The target is an HTH gntR-type domain-containing protein.

Target sequence: MNIIISNSSQDPIYVQIRKQLSQLILNGGLKGGDQLPSIRSLAKELQISVITTKRAYEELEKEGYIETVAGKGTYVSRKNNELLKEQRLRLLESKVEELVNESKVLQLSLEDLQQMIACLYKGE

Starting nanobody binder, numbered sequentially along the chain: EVQLLESGGGLVQPGGSLRLSCAASGRTDIIRVRGWFRQAPGKGREFVATIGRLLGRTYYGDSVKGRFTISRDNSKNTAYLQMNSLRAEDTAVYYCAAAEGYEVVDGREEDYAYWGQGTQVTVSS

Predicted complex (target, then binder):
């Protein structure tokens, strides 16, 4: 498994792990049913804390990329990558609804929301 | 509550086309996903397609991908299933379903809170 941790990255280490593993799963570098290293084994291999590695696995499992089978270990989910991508996009719709509802409570206009989104997309 | 009413079922020859409609009424503001399922005689309900509320992204069961198209008209609170290149194995009762959860994509029956009564589609020569 080719996970590379950078101490100069802006991302926390657990985010770096999550991104690299999810990308491998989405591009087919890890296939459904493949067994992942245990949390302790991966932490040892990468020379990082067990807590950091556990955080990464918990987030990947929450997002549907991996599954833990009691007594057996952690495995790449057998769901296809198209399904996982669509699940994440549907969850994004939920976040947009929350944003719009709160904005209406605060009496922000559609133009205000558009400005906030445009600013963030531009990286400002 | 939410009520769903399917229409457009019928008898069609193999290779033909049919368009199903599903009108929603009542508390339609709580519907975040529309879906279609089908049930052939002696079988369980099979997932056919879903469509999301905001972006209108679609997802299809493998047996119908490329032949069926789900769509919607939010102004009419109606979802549609365009069925092309119909085959004998498409014969089933087709059910419209609606879910309140945004994350429902591949759609197990238990994820959908609202169901229509179904419309029969029969593909026969």
């Amino acid at each position: 498994m080719n996970i590379i941790i950078s101490n100069s990255s802006q991302d926390p280490i657990y985010v770096q792990i999550r991104k690299q593993l999810s990308q491998l799963i989405l591009n087919g570098g890890l296939k459904g049913g493949d067994q992942l290293p245990s949390i302790r084994s991966l932490a040892k291999e990468l020379q990082i804390s067990v807590i950091t590695t556990k955080r990464a696995y918990e987030e990947l499992e929450k997002e549907g990329y991996i599954e833990t089978v009691a007594g057996k270990g952690t495995y790449v989910s057998r769901k296809n990558n198209e399904l996982l991508k669509e699940q994440r996009l549907r969850l994004l719709e939920s976040k947009v609804e929350e944003l719009v509802n709160e904005s209406k409570v605060l009496q922000l206009s559609l133009e205000d929301l558009q400005q906030m989104i445009a600013c963030l997309y531009k990286g400002e | 509550e939410v009520q769903l009413l399917e229409s457009g079922g019928g008898l069609v020859q193999p290779g033909g086309s049919l368009r199903l409609s599903c009108a929603a009424s009542g508390r339609t503001d709580i519907i975040r996903v529309r879906g279609w399922f089908r049930q052939a005689p002696g079988k369980g309900r099979e997932f056919v397609a879903t469509i999301g509320r905001l972006l209108g992204r679609t997802y299809y069961g493998d047996s119908v991908k490329g032949r069926f198209t789900i769509s919607r008209d939010n102004s009419k609170n109606t979802a549609y299933l365009q069925m092309n290149s119909l085959r004998a194995e498409d014969t089933a009762v087709y059910y419209c379903a609606a879910a309140e959860g945004y994350e429902v994509v591949d759609g197990r029956e238990e994820d959908y809170a609202y169901w229509g009564q179904g419309t029969q589609v029969t593909v026969s020569s």

All structures and binding changes here are computed predictions, not measurements.

Problem: Binder Thr50 in CDR2 hydrogen-bonds to target Arg90. Binder Arg57 pairs with target Glu86, contacts Leu89 and Arg90, and lies near the like-charged Lys85. What is the expected effect of Thr50Ala/Arg57Leu?

Solution: It is expected to diminish binding, so the starting design remains the current lead. No reliable pose emerges, but losing a hydroxyl and a salt bridge may cost more than relieving the repulsion saves.

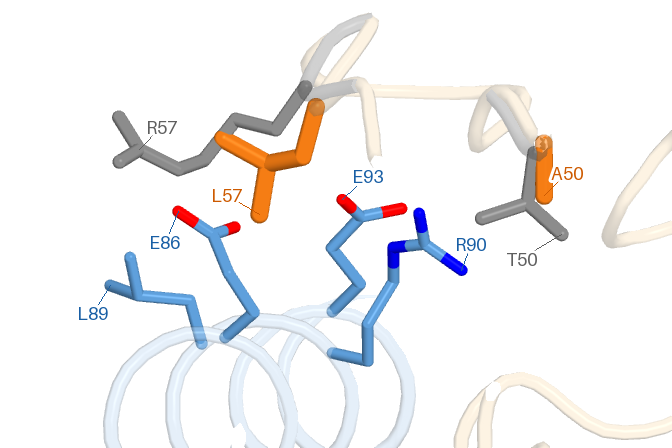
Thr50Ala/Arg57Leu near target Glu86 and Arg90, with old side chains gray, new ones orange and target residues blue. Dashes in these pictures mark polar contacts in a single prediction; a bond that most other predictions lack is treated as absent in the text.

Problem: In CDR3, binder Tyr102 lies against target Glu93, Ser94 and Glu97, hydrogen-bonding to the last, while binder Glu103 touches target Leu91. How does Tyr102Asn/Glu103Met compare with the current lead?

Solution: It is predicted to bind more weakly and is dropped. Its placement is uncertain, though asparagine probably cannot cover the same stretch of helix.

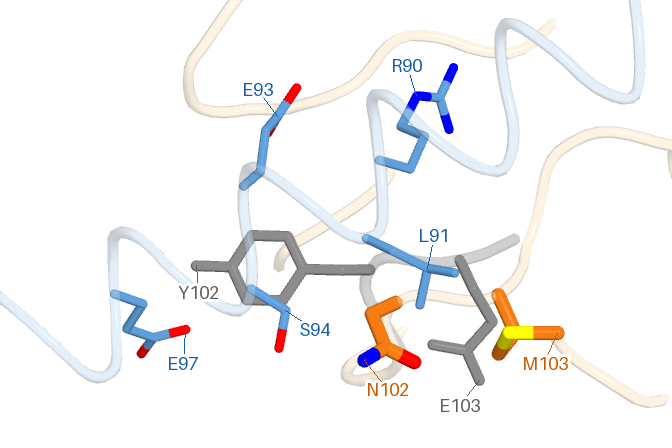
Tyr102Asn/Glu103Met beside target Leu91, Glu93, Ser94 and Glu97.

Problem: Binder Val105 in CDR3 rests on target Leu83, Glu86, Gln87 and Arg90; binder Asp106 touches only Leu83. Does Val105Ser/Asp106Phe retain, exceed or fall short of the current lead's binding?

Solution: It exceeds it in the prediction and becomes the current lead. Phe106 takes over valine's patch, and Ser105 hydrogen-bonds to target Arg18. A ring likely suits the leucine and long neighboring side chains, while serine reaches another helix.

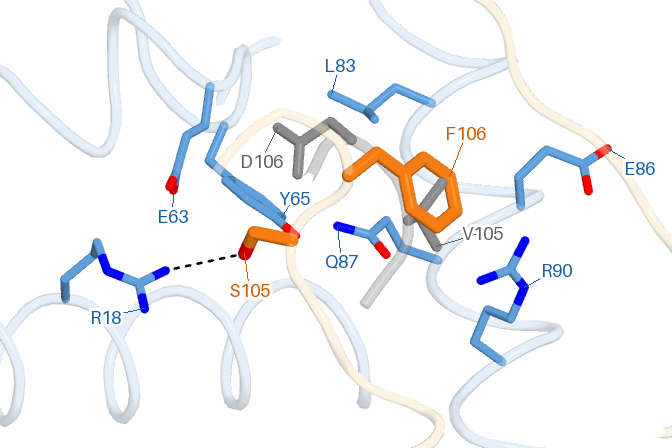
Val105Ser/Asp106Phe with target Arg18, Leu83, Glu86, Gln87 and Arg90.

Problem: In CDR2, binder Ile51 grazes target Arg90, and binder Leu54 meets target Glu93 through packing and a backbone hydrogen bond. Can we order Ile51Glu/Leu54Lys without risking binding?

Solution: No, predicted binding drops sharply, and we keep the current lead. The model cannot place this variant confidently. Position 51 usually faces a nanobody's core, where a charge could disturb the fold.

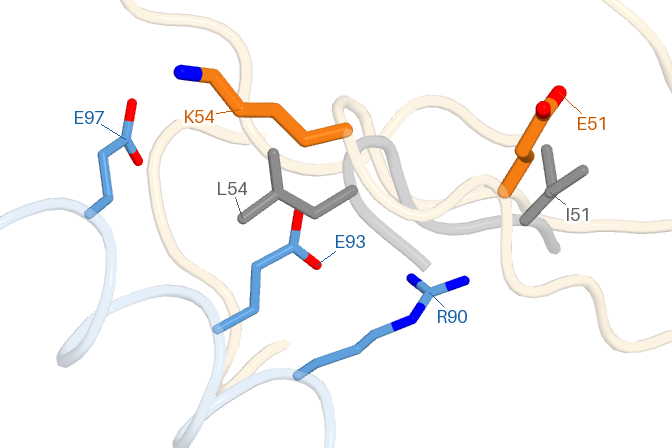
Ile51Glu/Leu54Lys near target Arg90, Glu93 and Glu97.

Problem: Binder Leu54 sits against target Glu93, and binder Thr58, also in CDR2, brushes target Glu86. Does the binder bind better with Leu54Phe/Thr58Ile?

Solution: No, it is predicted to be far worse and is discarded. Without a dependable pose, a poor fit for the ring is only a guess.

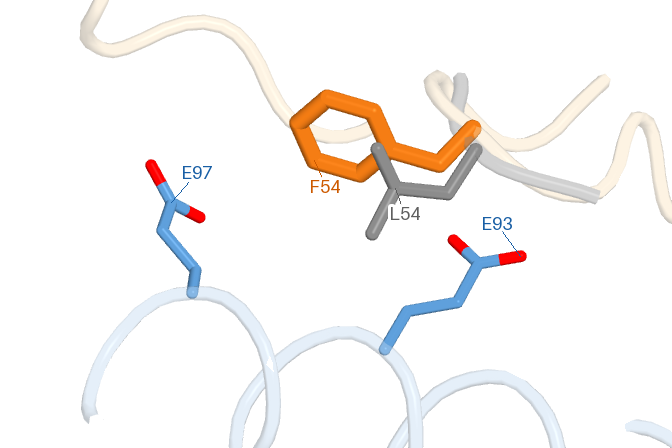
Leu54Phe beside target Glu93 and Glu97.

Problem: Binder Val33 in CDR1 just reaches target Arg90, while binder Phe106 covers target Leu83, Glu86, Gln87 and Arg90. What should Val33Ile/Phe106Trp do to binding?

Solution: It is expected to diminish binding greatly, so the current lead stands. The pose is unresolved; both residues grow near target Arg90 and may crowd it.

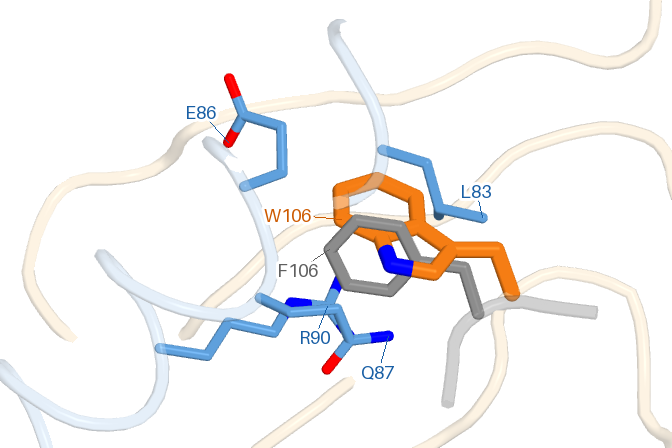
Phe106Trp at target Leu83, Glu86, Gln87 and Arg90.

Problem: Binder Gly52 in CDR2 lightly touches target Arg90 and Glu93, and binder Tyr102 spans target Glu93, Ser94 and Glu97. How does Gly52Gln/Tyr102Ser bind relative to the current lead?

Solution: Far more weakly, by prediction, and it is set aside. No trustworthy pose results. Serine gives up the ring's surface, and glutamine may lack room where glycine sat.

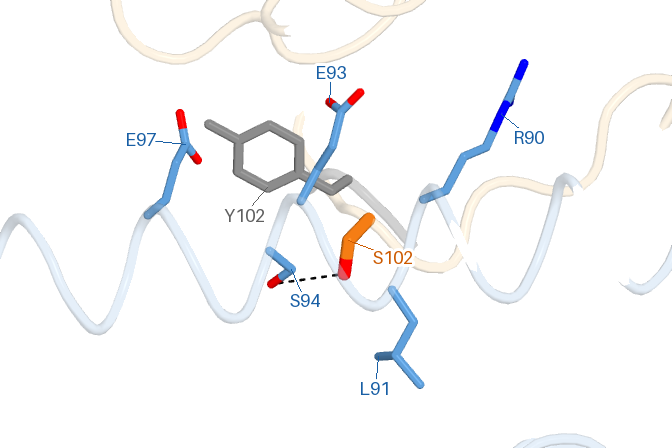
Tyr102Ser near target Glu93, Ser94 and Glu97.

Problem: In CDR1, binder Ile30 has no lasting target contact and Val33 skims target Arg90. Does Ile30Ser/Val33Glu match, exceed or fall short of the current lead?

Solution: Its predicted binding exceeds it, and both mutations are kept. Glu33 lies against target Arg90 and forms a salt bridge, while Ser30 makes no steady contact. The charge pair is the likely reason, though this step does not isolate it.

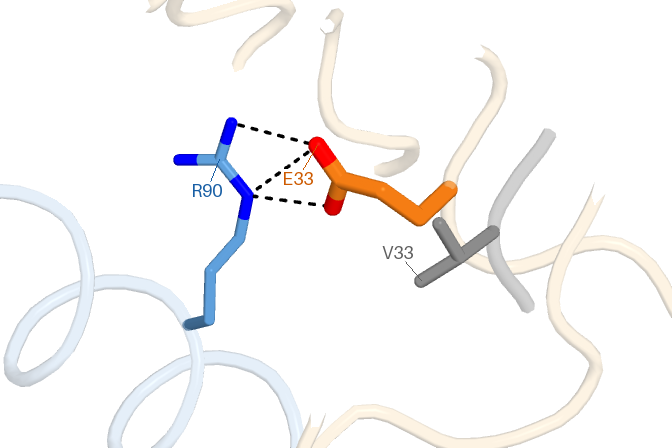
Val33Glu beside target Arg90.

Problem: In CDR3, binder Ala99 makes no steady target contact. Binder Arg108 bridges target Glu59 and Glu63 and presses against the like-charged Arg18. Is Ala99Gly/Arg108Lys safe to order?

Solution: Yes, binding is predicted to improve, giving a new current lead. Lys108 keeps both salt bridges, Gly99 stays off the target, and binder Glu103 now touches target Gln23. The loop may settle better, but the contacts show no clear cause.

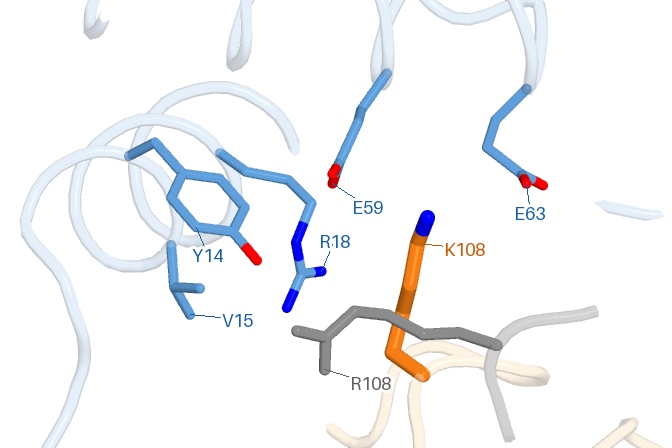
Arg108Lys among target Arg18, Glu59 and Glu63.

Problem: Binder Ile51 grazes target Arg90, and binder Lys108 pairs with target Glu59 and Glu63 beside Arg18. Does Ile51Leu/Lys108Arg bind better?

Solution: No, the prediction is worse, and neither mutation is kept. Both positions hold their contacts, but binder Ser105 loses target Arg18, and binder Leu55 and Glu103 also lose contacts. With the previous step, this suggests lysine suits the loop better, although both comparisons involve a second mutation.

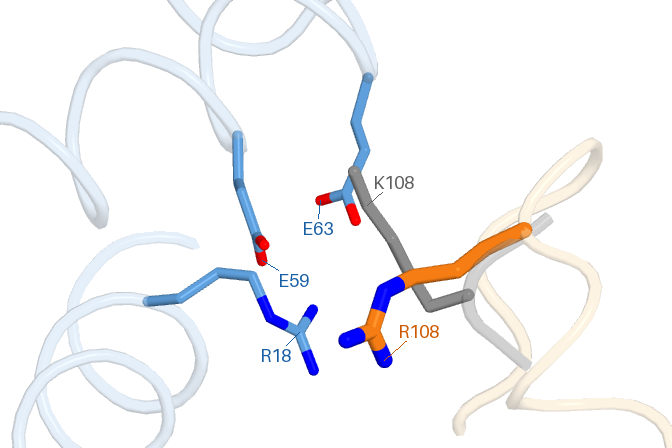
Lys108Arg among target Arg18, Glu59 and Glu63.

Problem: Binder Thr50 now only brushes target Arg90, while binder Asp111 in CDR3 forms salt bridges with target Arg18 and Lys19. What effect is expected from Thr50Ser/Asp111Gln?

Solution: A large loss of binding is expected, so the current lead stays. Neither new residue holds a steady contact, the pose shifts, and several CDR2 contacts go. Neutral glutamine probably cannot replace an acid anchoring two positive charges.

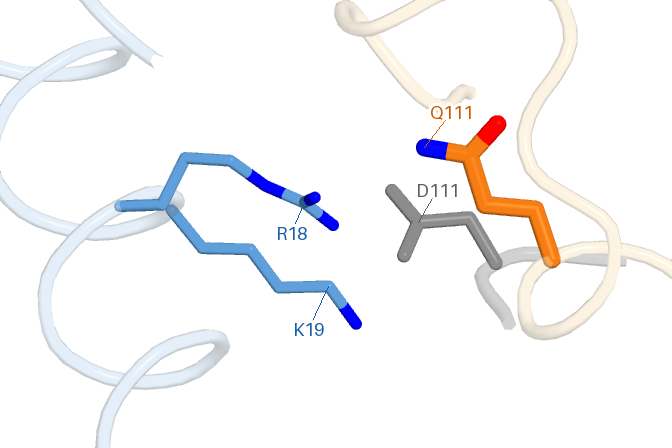
Asp111Gln near target Arg18 and Lys19.

Problem: Binder Arg53 in CDR2 hardly touches target Glu93, and binder Glu109 in CDR3 has no stable contact. How does Arg53Trp/Glu109Pro compare with the current lead?

Solution: It is predicted to bind more tightly and takes over as the current lead. The contacts do not explain this: neither new residue steadily touches the target, and backbone hydrogen bonds to target Glu93 disappear. Proline might stiffen CDR3.

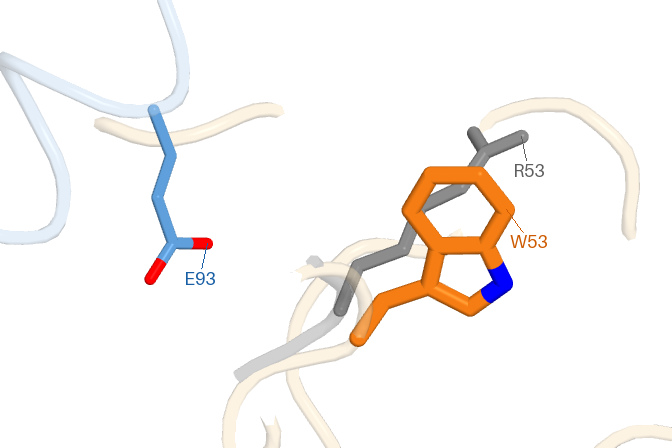
Arg53Trp near target Glu93.

Problem: Binder Glu33 pairs with target Arg90. Binder Phe106 fills the patch around target Leu83 and makes a backbone hydrogen bond to Gln87. Does Glu33Val/Phe106Gly retain, exceed or fall short of the current lead's binding?

Solution: It falls far short in the prediction and is dropped. No convincing pose is found, plausibly because a salt bridge and a large packing surface vanish together.

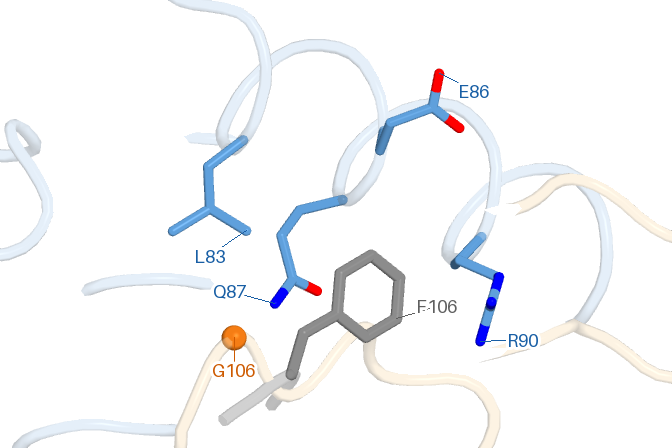
Phe106Gly at target Leu83, Glu86, Gln87 and Arg90.

Problem: In CDR2, binder Thr50 sits at the edge of target Arg90, and binder Leu55 leans on target Glu93. Can we order Thr50Arg/Leu55Arg without losing binding?

Solution: No, computed binding drops steeply, leaving the current lead unchanged. The pose is uncertain, but two long, positive side chains might crowd and repel target Arg90 despite the nearby acids.

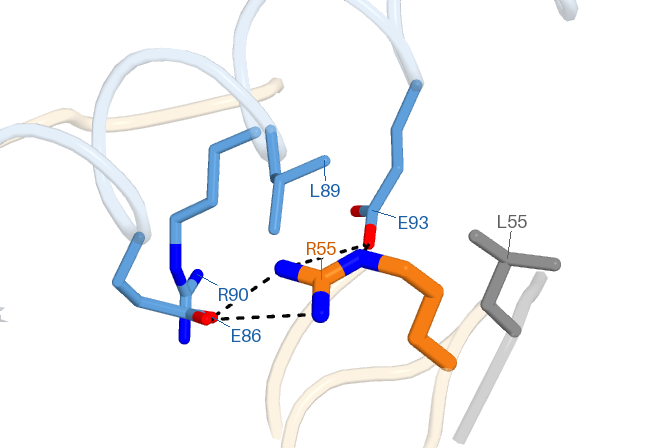
Leu55Arg near target Glu86, Leu89, Arg90 and Glu93.

Problem: Binder Tyr59 in CDR2 rests on target Glu82 and Leu83. Binder Tyr102 lines the target helix from Arg90 to Glu97, hydrogen-bonding to the latter. Is binding better with Tyr59Phe/Tyr102Phe?

Solution: No, it is predicted to be worse, so both tyrosines stay. Phe59 keeps its contacts, whereas Phe102 loses the bond to target Glu97 and the contact with Arg90. This points to the Tyr102 hydroxyl as useful.

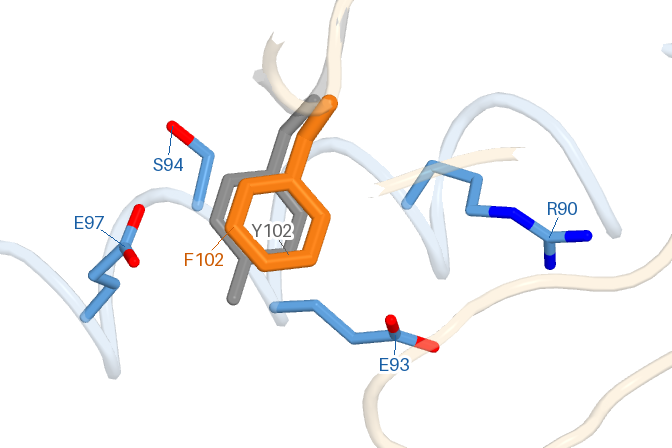
Tyr102Phe along target Arg90, Glu93, Ser94 and Glu97.

Problem: Binder Phe106 covers target Leu83, Glu86, Gln87 and Arg90, and binder Lys108 bridges target Glu59 and Glu63. What is the expected effect of Phe106Asp/Lys108Gln?

Solution: Binding is expected to diminish greatly, and the pair is discarded. Asp106 reaches only target Leu83, Gln108 holds nothing steadily, and binder Ser105 lets go of target Arg18. Lost packing and lost charge pairing likely both contribute.

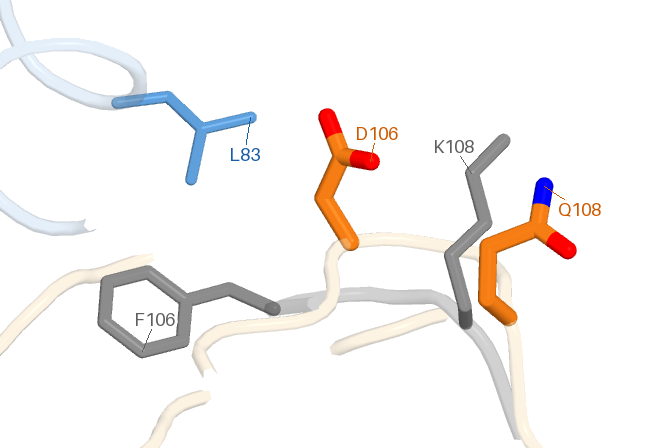
Phe106Asp/Lys108Gln with target Leu83.

Problem: Binder Leu54 lies against target Glu93, and binder Ser105 hydrogen-bonds to target Arg18. How does Leu54Arg/Ser105Tyr bind compared with the current lead?

Solution: It is modelled as far weaker and is not kept. Arg54 gains a salt bridge to target Glu97, while Tyr105 trades target Arg18 for Ser22 and Lys19, hydrogen-bonding to the lysine's backbone. Binder Arg57 now sits near the like-charged target Arg90. The bulkier residues may strain the fit despite their new bonds.

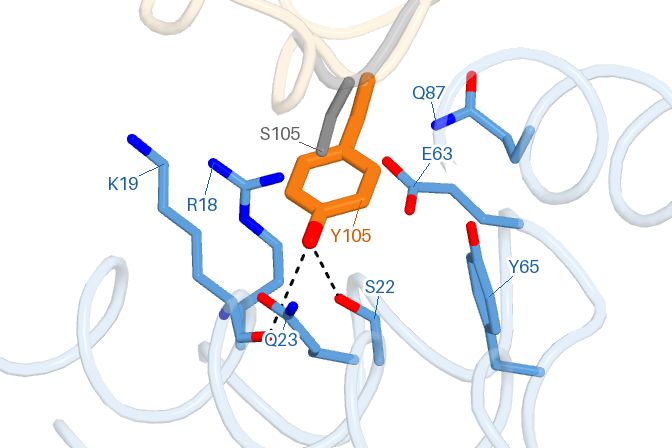
Ser105Tyr near target Arg18, Lys19 and Ser22.

Problem: Binder Glu103 rests on target Gln23, and binder Ser105 bonds to target Arg18. Does Glu103Ser/Ser105Thr retain, exceed or fall short of the current lead's binding?

Solution: It is predicted to fall short, so the current lead stands. Thr105 preserves the hydrogen bond, but Ser103 scarcely reaches target Gln23. The shorter reach or threonine's extra methyl could be responsible.

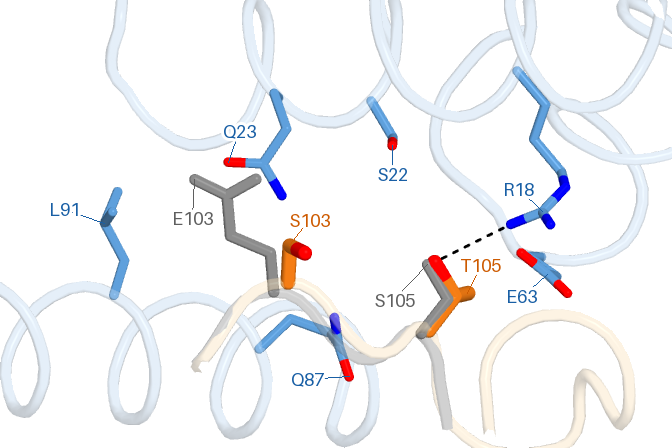
Glu103Ser/Ser105Thr near target Arg18 and Gln23.

The best design carries Ile30Ser/Val33Glu/Arg53Trp/Ala99Gly/Val105Ser/Asp106Phe/Arg108Lys/Glu109Pro. It is predicted to bind far better than the starting design, with a confidently modelled interface.

Final sequence: EVQLLESGGGLVQPGGSLRLSCAASGRTDSIRERGWFRQAPGKGREFVATIGWLLGRTYYGDSVKGRFTISRDNSKNTAYLQMNSLRAEDTAVYYCAAGEGYEVSFGKPEDYAYWGQGTQVTVSS

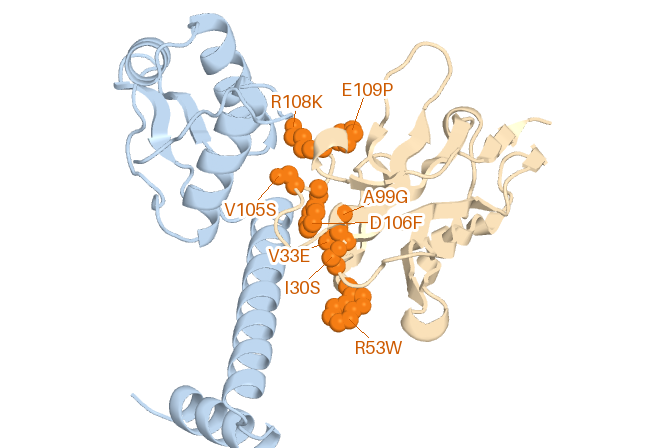
The final complex, with the target pale blue, the binder pale orange and side chains that differ from the start as orange spheres.

The predictions favor a binder that engages two areas of this target, though the paired mutations leave individual contributions uncertain. Along the target helix from Glu82 to Glu97, they favor phenylalanine at binder position 106 over Leu83 and Gln87, tyrosine at 102 bonding to Glu97, and leucines at 54 and 55 against Glu93. Opposite charges complete this face: binder Glu33 meets target Arg90, while binder Arg32, Arg57 and Lys65 meet target Glu97, Glu86 and Glu82, respectively.

In the second area, they favor a small hydroxyl at binder position 105 for target Arg18, an acid at 111 for target Arg18 and Lys19, and lysine at 108 for target Glu59 and Glu63. They argue against removing these charge pairs, shrinking or enlarging binder Phe106, replacing Tyr102 or Thr50, and adding bulk or positive charge at binder positions 54 and 55.